The target is a helix-turn-helix domain protein from Eubacteriales.

Target sequence: MKIKQDKRRFDFHDIGLAIKRAREASGMTQEQLAYIVDRAPRTIMYNENDGQHPSLNTFYQMVTMFDISVDQYFYPSKNKGTIP

Starting nanobody, numbered sequentially rather than by an antibody scheme: QVQLVESGGGLVQAGDSLRLSCAASGRTSGITLAGWFRQALGKEREFVAVIMWRLGITYYTDSVKGRFTISRDNAKNTVYLQMNSLKPEDTAVYYCARTGYSGSSRSPGAEPESYWGQGTQVTVSS

All structures and binding effects here are predicted by computation, and none is measured.

The binder is changed by T99S and E111D. What follows for predicted binding is a large impairment. In the starting design, CDR3 residue T99 rests on target A25 and S26, while E111 forms a salt bridge with target R21. Aspartate keeps the charge but is shorter, so it may fail to reach R21. The variant cannot be placed reliably on the target, so this remains an inference.

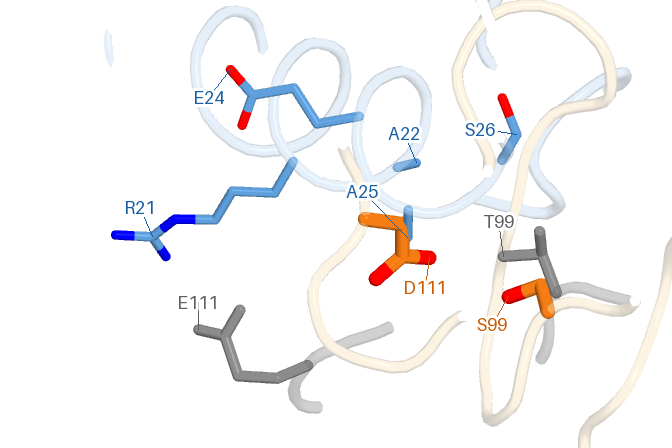
T99S and E111D near target R21, A25 and S26, overlaid on the earlier pose, with old side chains gray, new ones orange and target residues blue. In every panel, a dashed line is a polar contact in that particular model; the text counts only contacts that most of the models share.

Y59S with S107W likely makes the binder much looser than the current lead, still the starting design. Y59 in CDR2 covers target I36 and M65, a hydrophobic patch that serine is too small to span. S107 in CDR3 only grazes target Q72, and tryptophan adds considerable bulk there. No dependable pose emerges, and either change could be responsible.

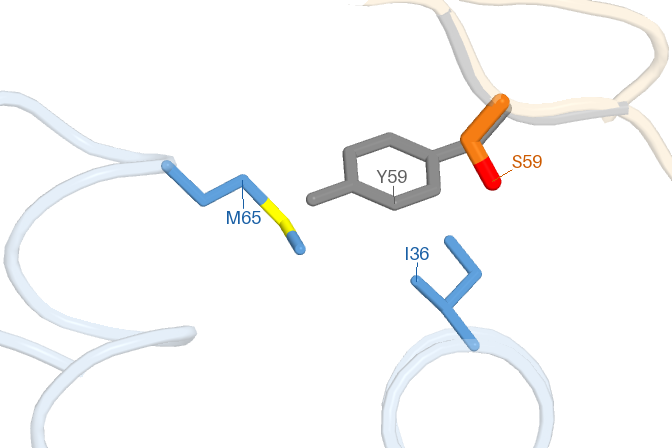
Y59S beside target I36 and M65, overlaid on the earlier pose.

Computationally, the binder carrying L33F and P112F binds far less favorably than the current lead. L33 in CDR1 sits against target F66, and P112 in CDR3 lies on the helix bearing target R21, A22 and A25. The new pose is uncertain, but aromatic rings may be too large for these sites, and losing proline may also loosen the loop.

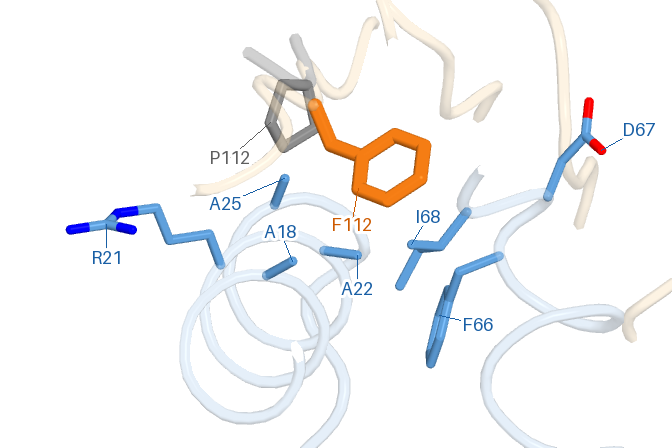
P112F among target R21, A22, A25 and F66.

With S29F and M52N installed, the nanobody is predicted to be a superior binder. In CDR2, M52 lies against target T64 and M65, whereas N52 hydrogen-bonds to their backbone and to target D67. A small amide seems well suited to these polar groups. Position 29 makes no lasting contact before or after, so N52 is the likelier cause, though it is not tested alone. The gain comes even though binder Y101 loses its hydrogen bond to the target F66 backbone and P112 loses contact with target A22. Both mutations are carried forward in the new lead.

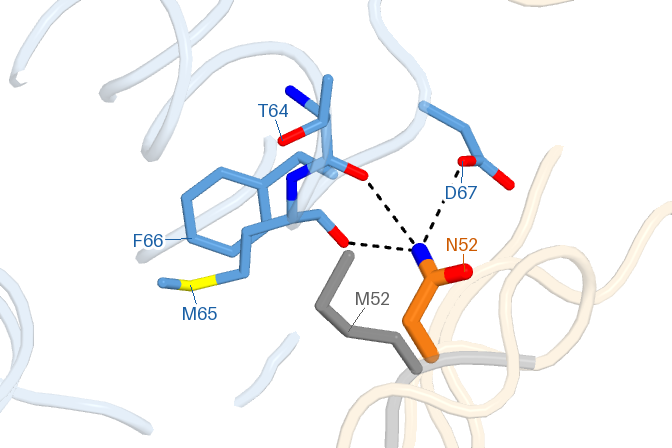
M52N beside target T64, M65 and D67.

Next, the binder is changed by T99K and P112V. What follows is a severe impairment of predicted binding. In the current lead, T99 both touches target A25 and S26 and hydrogen-bonds to their backbone. A long, charged lysine may fit poorly there, while valine lacks the ring that P112 sets against target R21 and A25. The model finds no trustworthy arrangement for the pair of proteins.

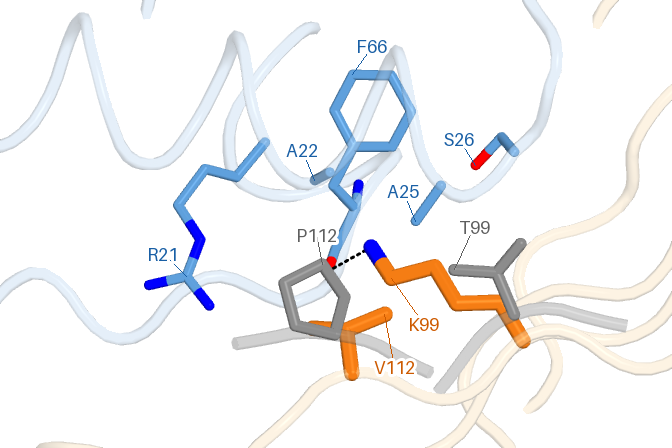
T99K and P112V near target R21, A25 and S26.

I31L with T99Q likely gives a looser binder than the current lead. Q99 still touches target A25 and S26 but loses the backbone hydrogen bonding, and L31 in CDR1 gives up a faint contact with target D67. Binder N52 also loses its bond to D67. The Y101 bond to target F66 and the P112 contact with target A22 return, but evidently do not compensate. The longer glutamine may shift how the binder sits.

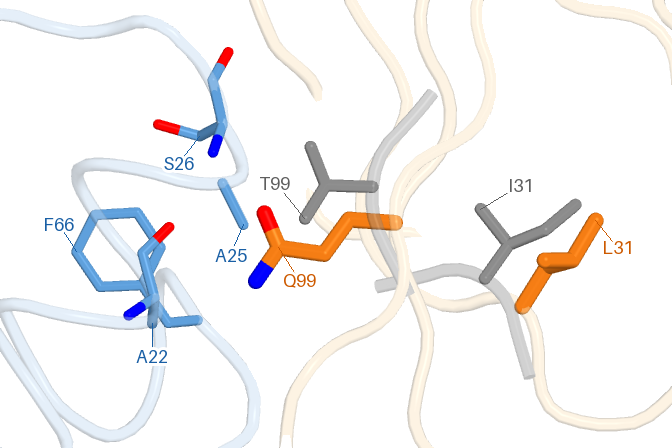
T99Q and I31L, with target A22, A25, S26 and F66.

Computationally, the variant carrying Y59M and P112D compares very unfavorably with the current lead, and its pose is unresolved. Methionine is hydrophobic but lacks the flat ring that Y59 lays on target I36 and M65. Aspartate at 112 might seem a partner for target R21, yet it also puts a charge beside nonpolar A25.

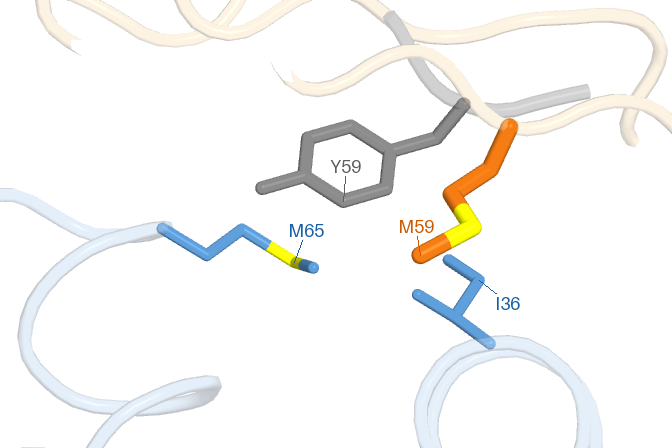
Y59M beside target I36 and M65.

With L33K and S107T installed, the nanobody is expected to be a far inferior binder, and it settles into no clear pose. S107 has no stable target contact in the current lead, and threonine is a modest change. Suspicion therefore falls on K33, which brings a charge to the spot where leucine meets the ring of target F66.

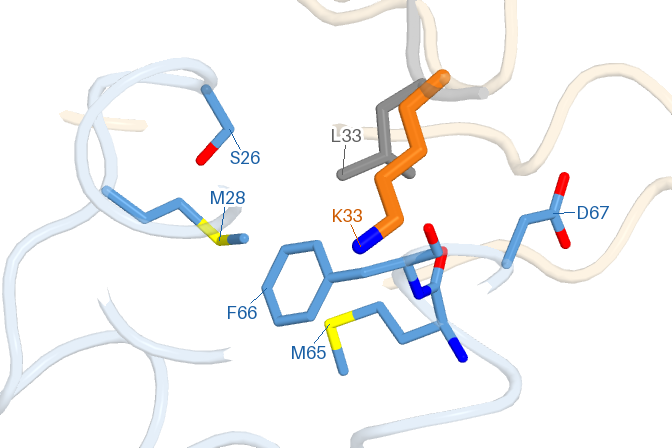
L33K near target M65, F66 and D67, overlaid on the earlier pose.

The binder is now changed by L33S, L55Y and Y59M. The predicted result is a large impairment. Serine removes most of the side chain facing target F66, methionine replaces the ring over target I36 and M65, and tyrosine enlarges a CDR2 residue that only brushes target T64. Weakening both hydrophobic contacts is a plausible cause, though there is no reliable pose to confirm it.

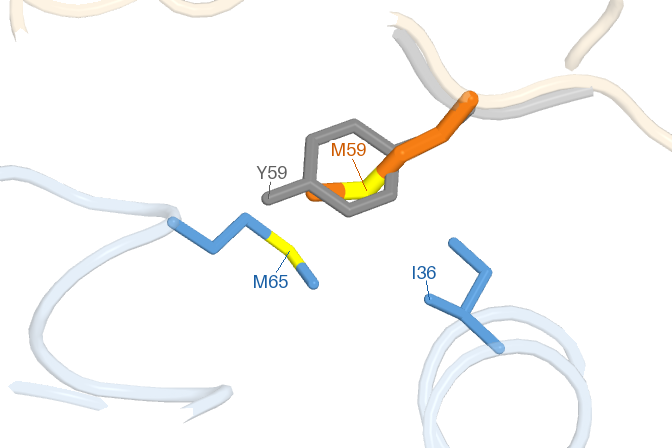
Y59M with target I36 and M65, overlaid on the earlier pose.

Together, N52D, R54F and R106Y likely make the binder much looser. All three original residues engage target D67: N52 through a hydrogen bond, R54 in CDR2 through a salt bridge, and R106 in CDR3 through a hydrogen bond to its backbone. The variant, which cannot be positioned with confidence, removes both positive charges and adds a negative one near this acid. D52 also cannot donate side-chain hydrogen bonds as asparagine does.

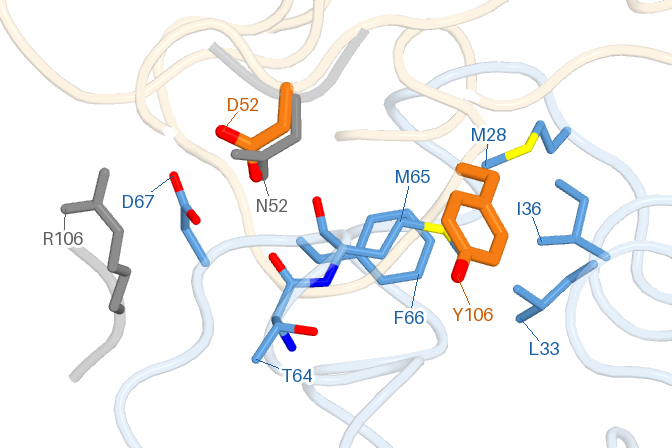
R106Y and N52D around target T64, M65 and D67, overlaid on the earlier pose.

Computationally, the binder carrying R106K and S114V binds much less favorably than the current lead. V114 in CDR3 touches target A25 just as serine does. K106, however, loses the hydrogen bond to the target D67 backbone and only skims D67, S69 and Q72, while N52 loses its own bond to D67. Positive charge alone seems unable to preserve this network.

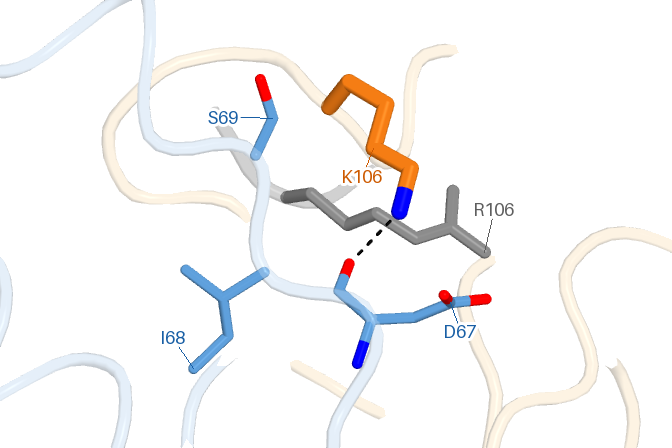
R106K beside target D67, I68 and S69.

With I31R and Y59M installed, the nanobody is predicted to be markedly inferior, with no well-defined pose. I31 lies at the fringe of target D67, where arginine could in principle pair with the acid. Every variant with Y59M has fared badly whatever accompanies it, which points to the lost ring over target I36 and M65.

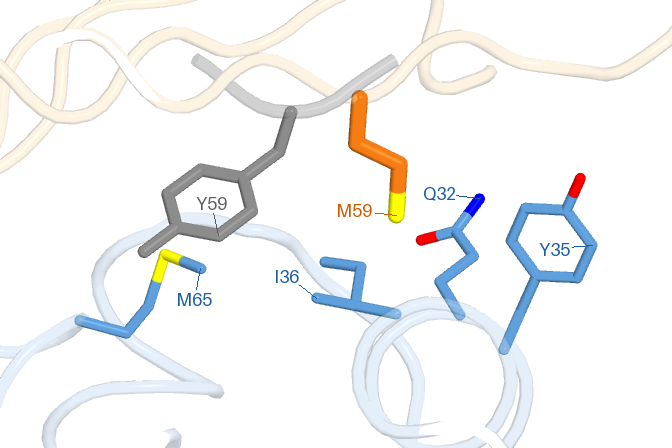
Y59M near target Q32, Y35, I36 and M65.

The binder is changed by L55T, T99S and G109R. What follows for predicted binding is enhancement. S99 stays against target A25 and S26, although without threonine's backbone hydrogen bonding. T55 and CDR3 residue R109 make no lasting contacts, where their predecessors just reach target T64 and R21, respectively. Binder T32 in CDR1 gains contact with target F66. These contacts do not clearly explain the gain, and no single mutation can be credited. Serine is evidently acceptable at 99, which casts more suspicion on E111D in the first variant. All three mutations pass into the new lead.

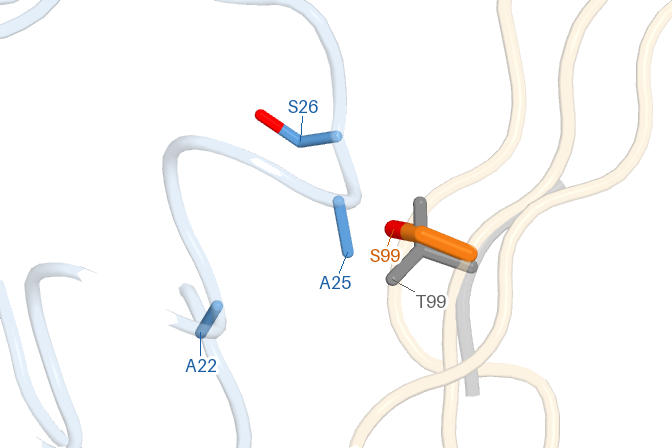
T99S beside target A22, A25 and S26.

T32I with P112N likely makes the binder far looser than the current lead. I32 keeps threonine's contacts with target F66 and D67. N112 still meets target A25 but lets go of R21, and the neighboring E111 loses its salt bridge to that arginine. This suggests that proline both supplies a contact and holds E111 in position.

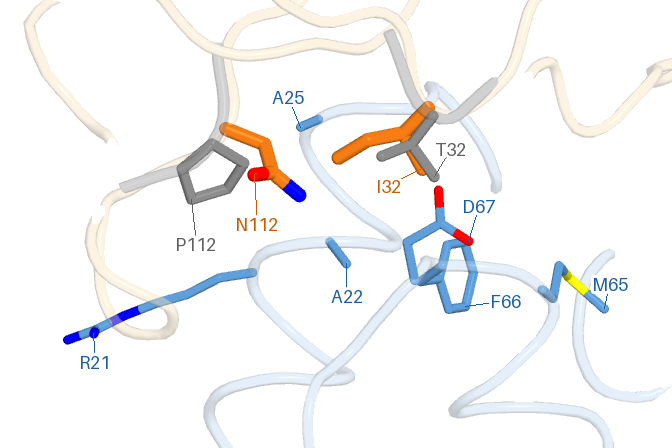
T32I and P112N, with target R21, A25, F66 and D67.

Computationally, the variant carrying Y59D and R109P compares very poorly with the current lead and has no credible pose. Aspartate puts a short, charged side chain where tyrosine covers target I36 and M65. R109 has no persistent contact to lose, but proline could distort the CDR3 backbone.

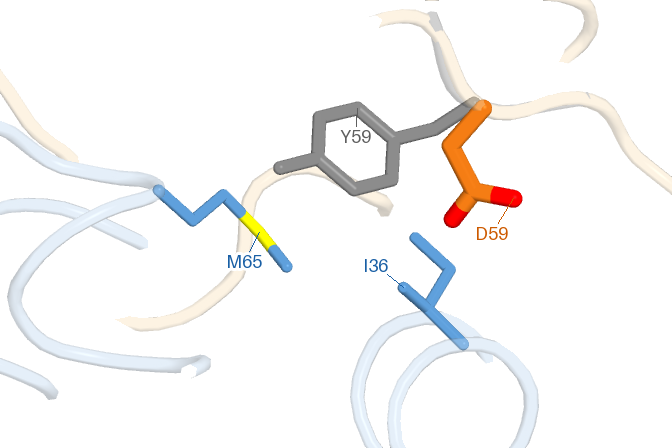
Y59D beside target I36 and M65, overlaid on the earlier pose.

With I31F, Y101W and R109F installed, the nanobody is expected to be a much poorer binder. Y101 in CDR3 lightly touches target A22, F66 and I68, I31 is marginal to target D67, and R109 has no regular partner. Larger rings at 31 and 101 may crowd the interface, but the pose is too uncertain to tell.

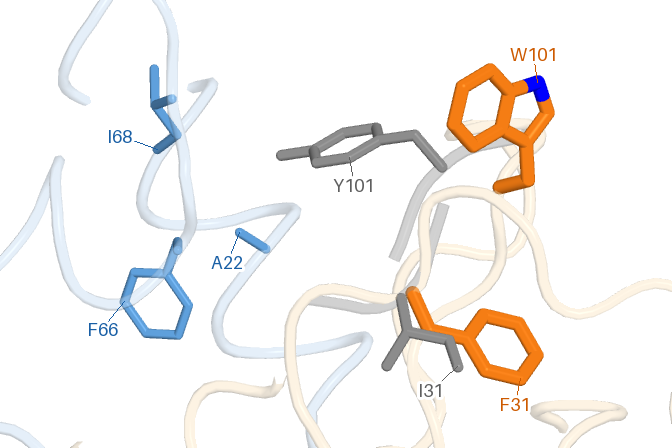
Y101W and I31F, with target A22, F66 and I68, overlaid on the earlier pose.

The binder is changed by S99T, R106Y and P108N. The predicted consequence is impairment. T99 keeps contact with target A25 but not S26. In the current lead, the R106 backbone hydrogen-bonds to the target S69 backbone, whereas Y106 merely rests against S69. N108 loses proline's contact with target Y73, and framework F37 loses target M28, although P112 regains target A22. Together these changes suggest a less secure seating of CDR3.

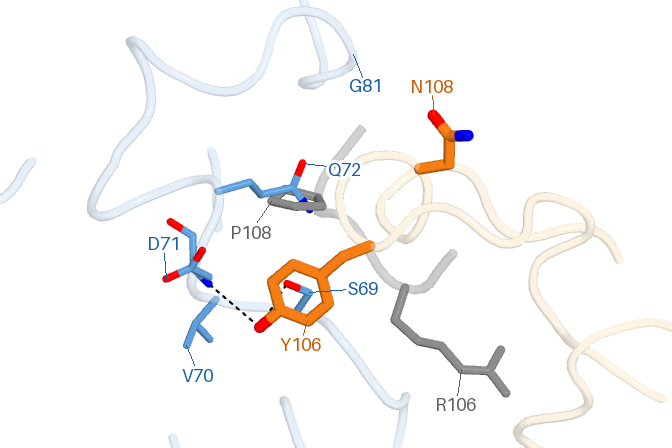
R106Y and P108N near target S69, D71 and Q72, with the old binder overlaid on the new pose.

The best design overall carries S29F, M52N, L55T, T99S and G109R. It is predicted to bind far better than the start, with moderate confidence in the modelled interface.

Final sequence: QVQLVESGGGLVQAGDSLRLSCAASGRTFGITLAGWFRQALGKEREFVAVINWRTGITYYTDSVKGRFTISRDNAKNTVYLQMNSLKPEDTAVYYCARSGYSGSSRSPRAEPESYWGQGTQVTVSS

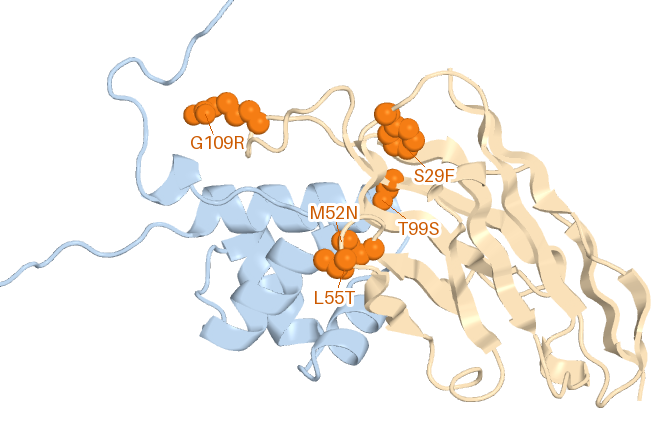
The final complex, with the target pale blue, the binder pale orange and side chains that differ from the start as orange spheres.

The predictions favor a binder that covers this target's hydrophobic patches with well-fitted side chains: an aromatic Y59 over target I36 and M65, and a medium-sized aliphatic L33 against target M65 and F66. Around target D67 they favor hydrogen-bond donors and positive charge, supplied by N52, which also bonds to the target T64 and M65 backbone, and by R54. Along the helix bearing target R21, A25 and S26, they favor glutamate at 111, proline at 112 and a small residue at 99. R106 and P108 hold the edge at target S69 and Y73. Framework F37, F47, D62 and W116, never varied here, complete the interface at target G27, M28, Q32, Y35 and I36.

Because the mutations always come in groups, each preference is an inference. With that caution, the predictions argue against replacing binder L33, Y59, R106 or P112, shortening E111, putting long side chains at 99, or bringing negative charge near target D67.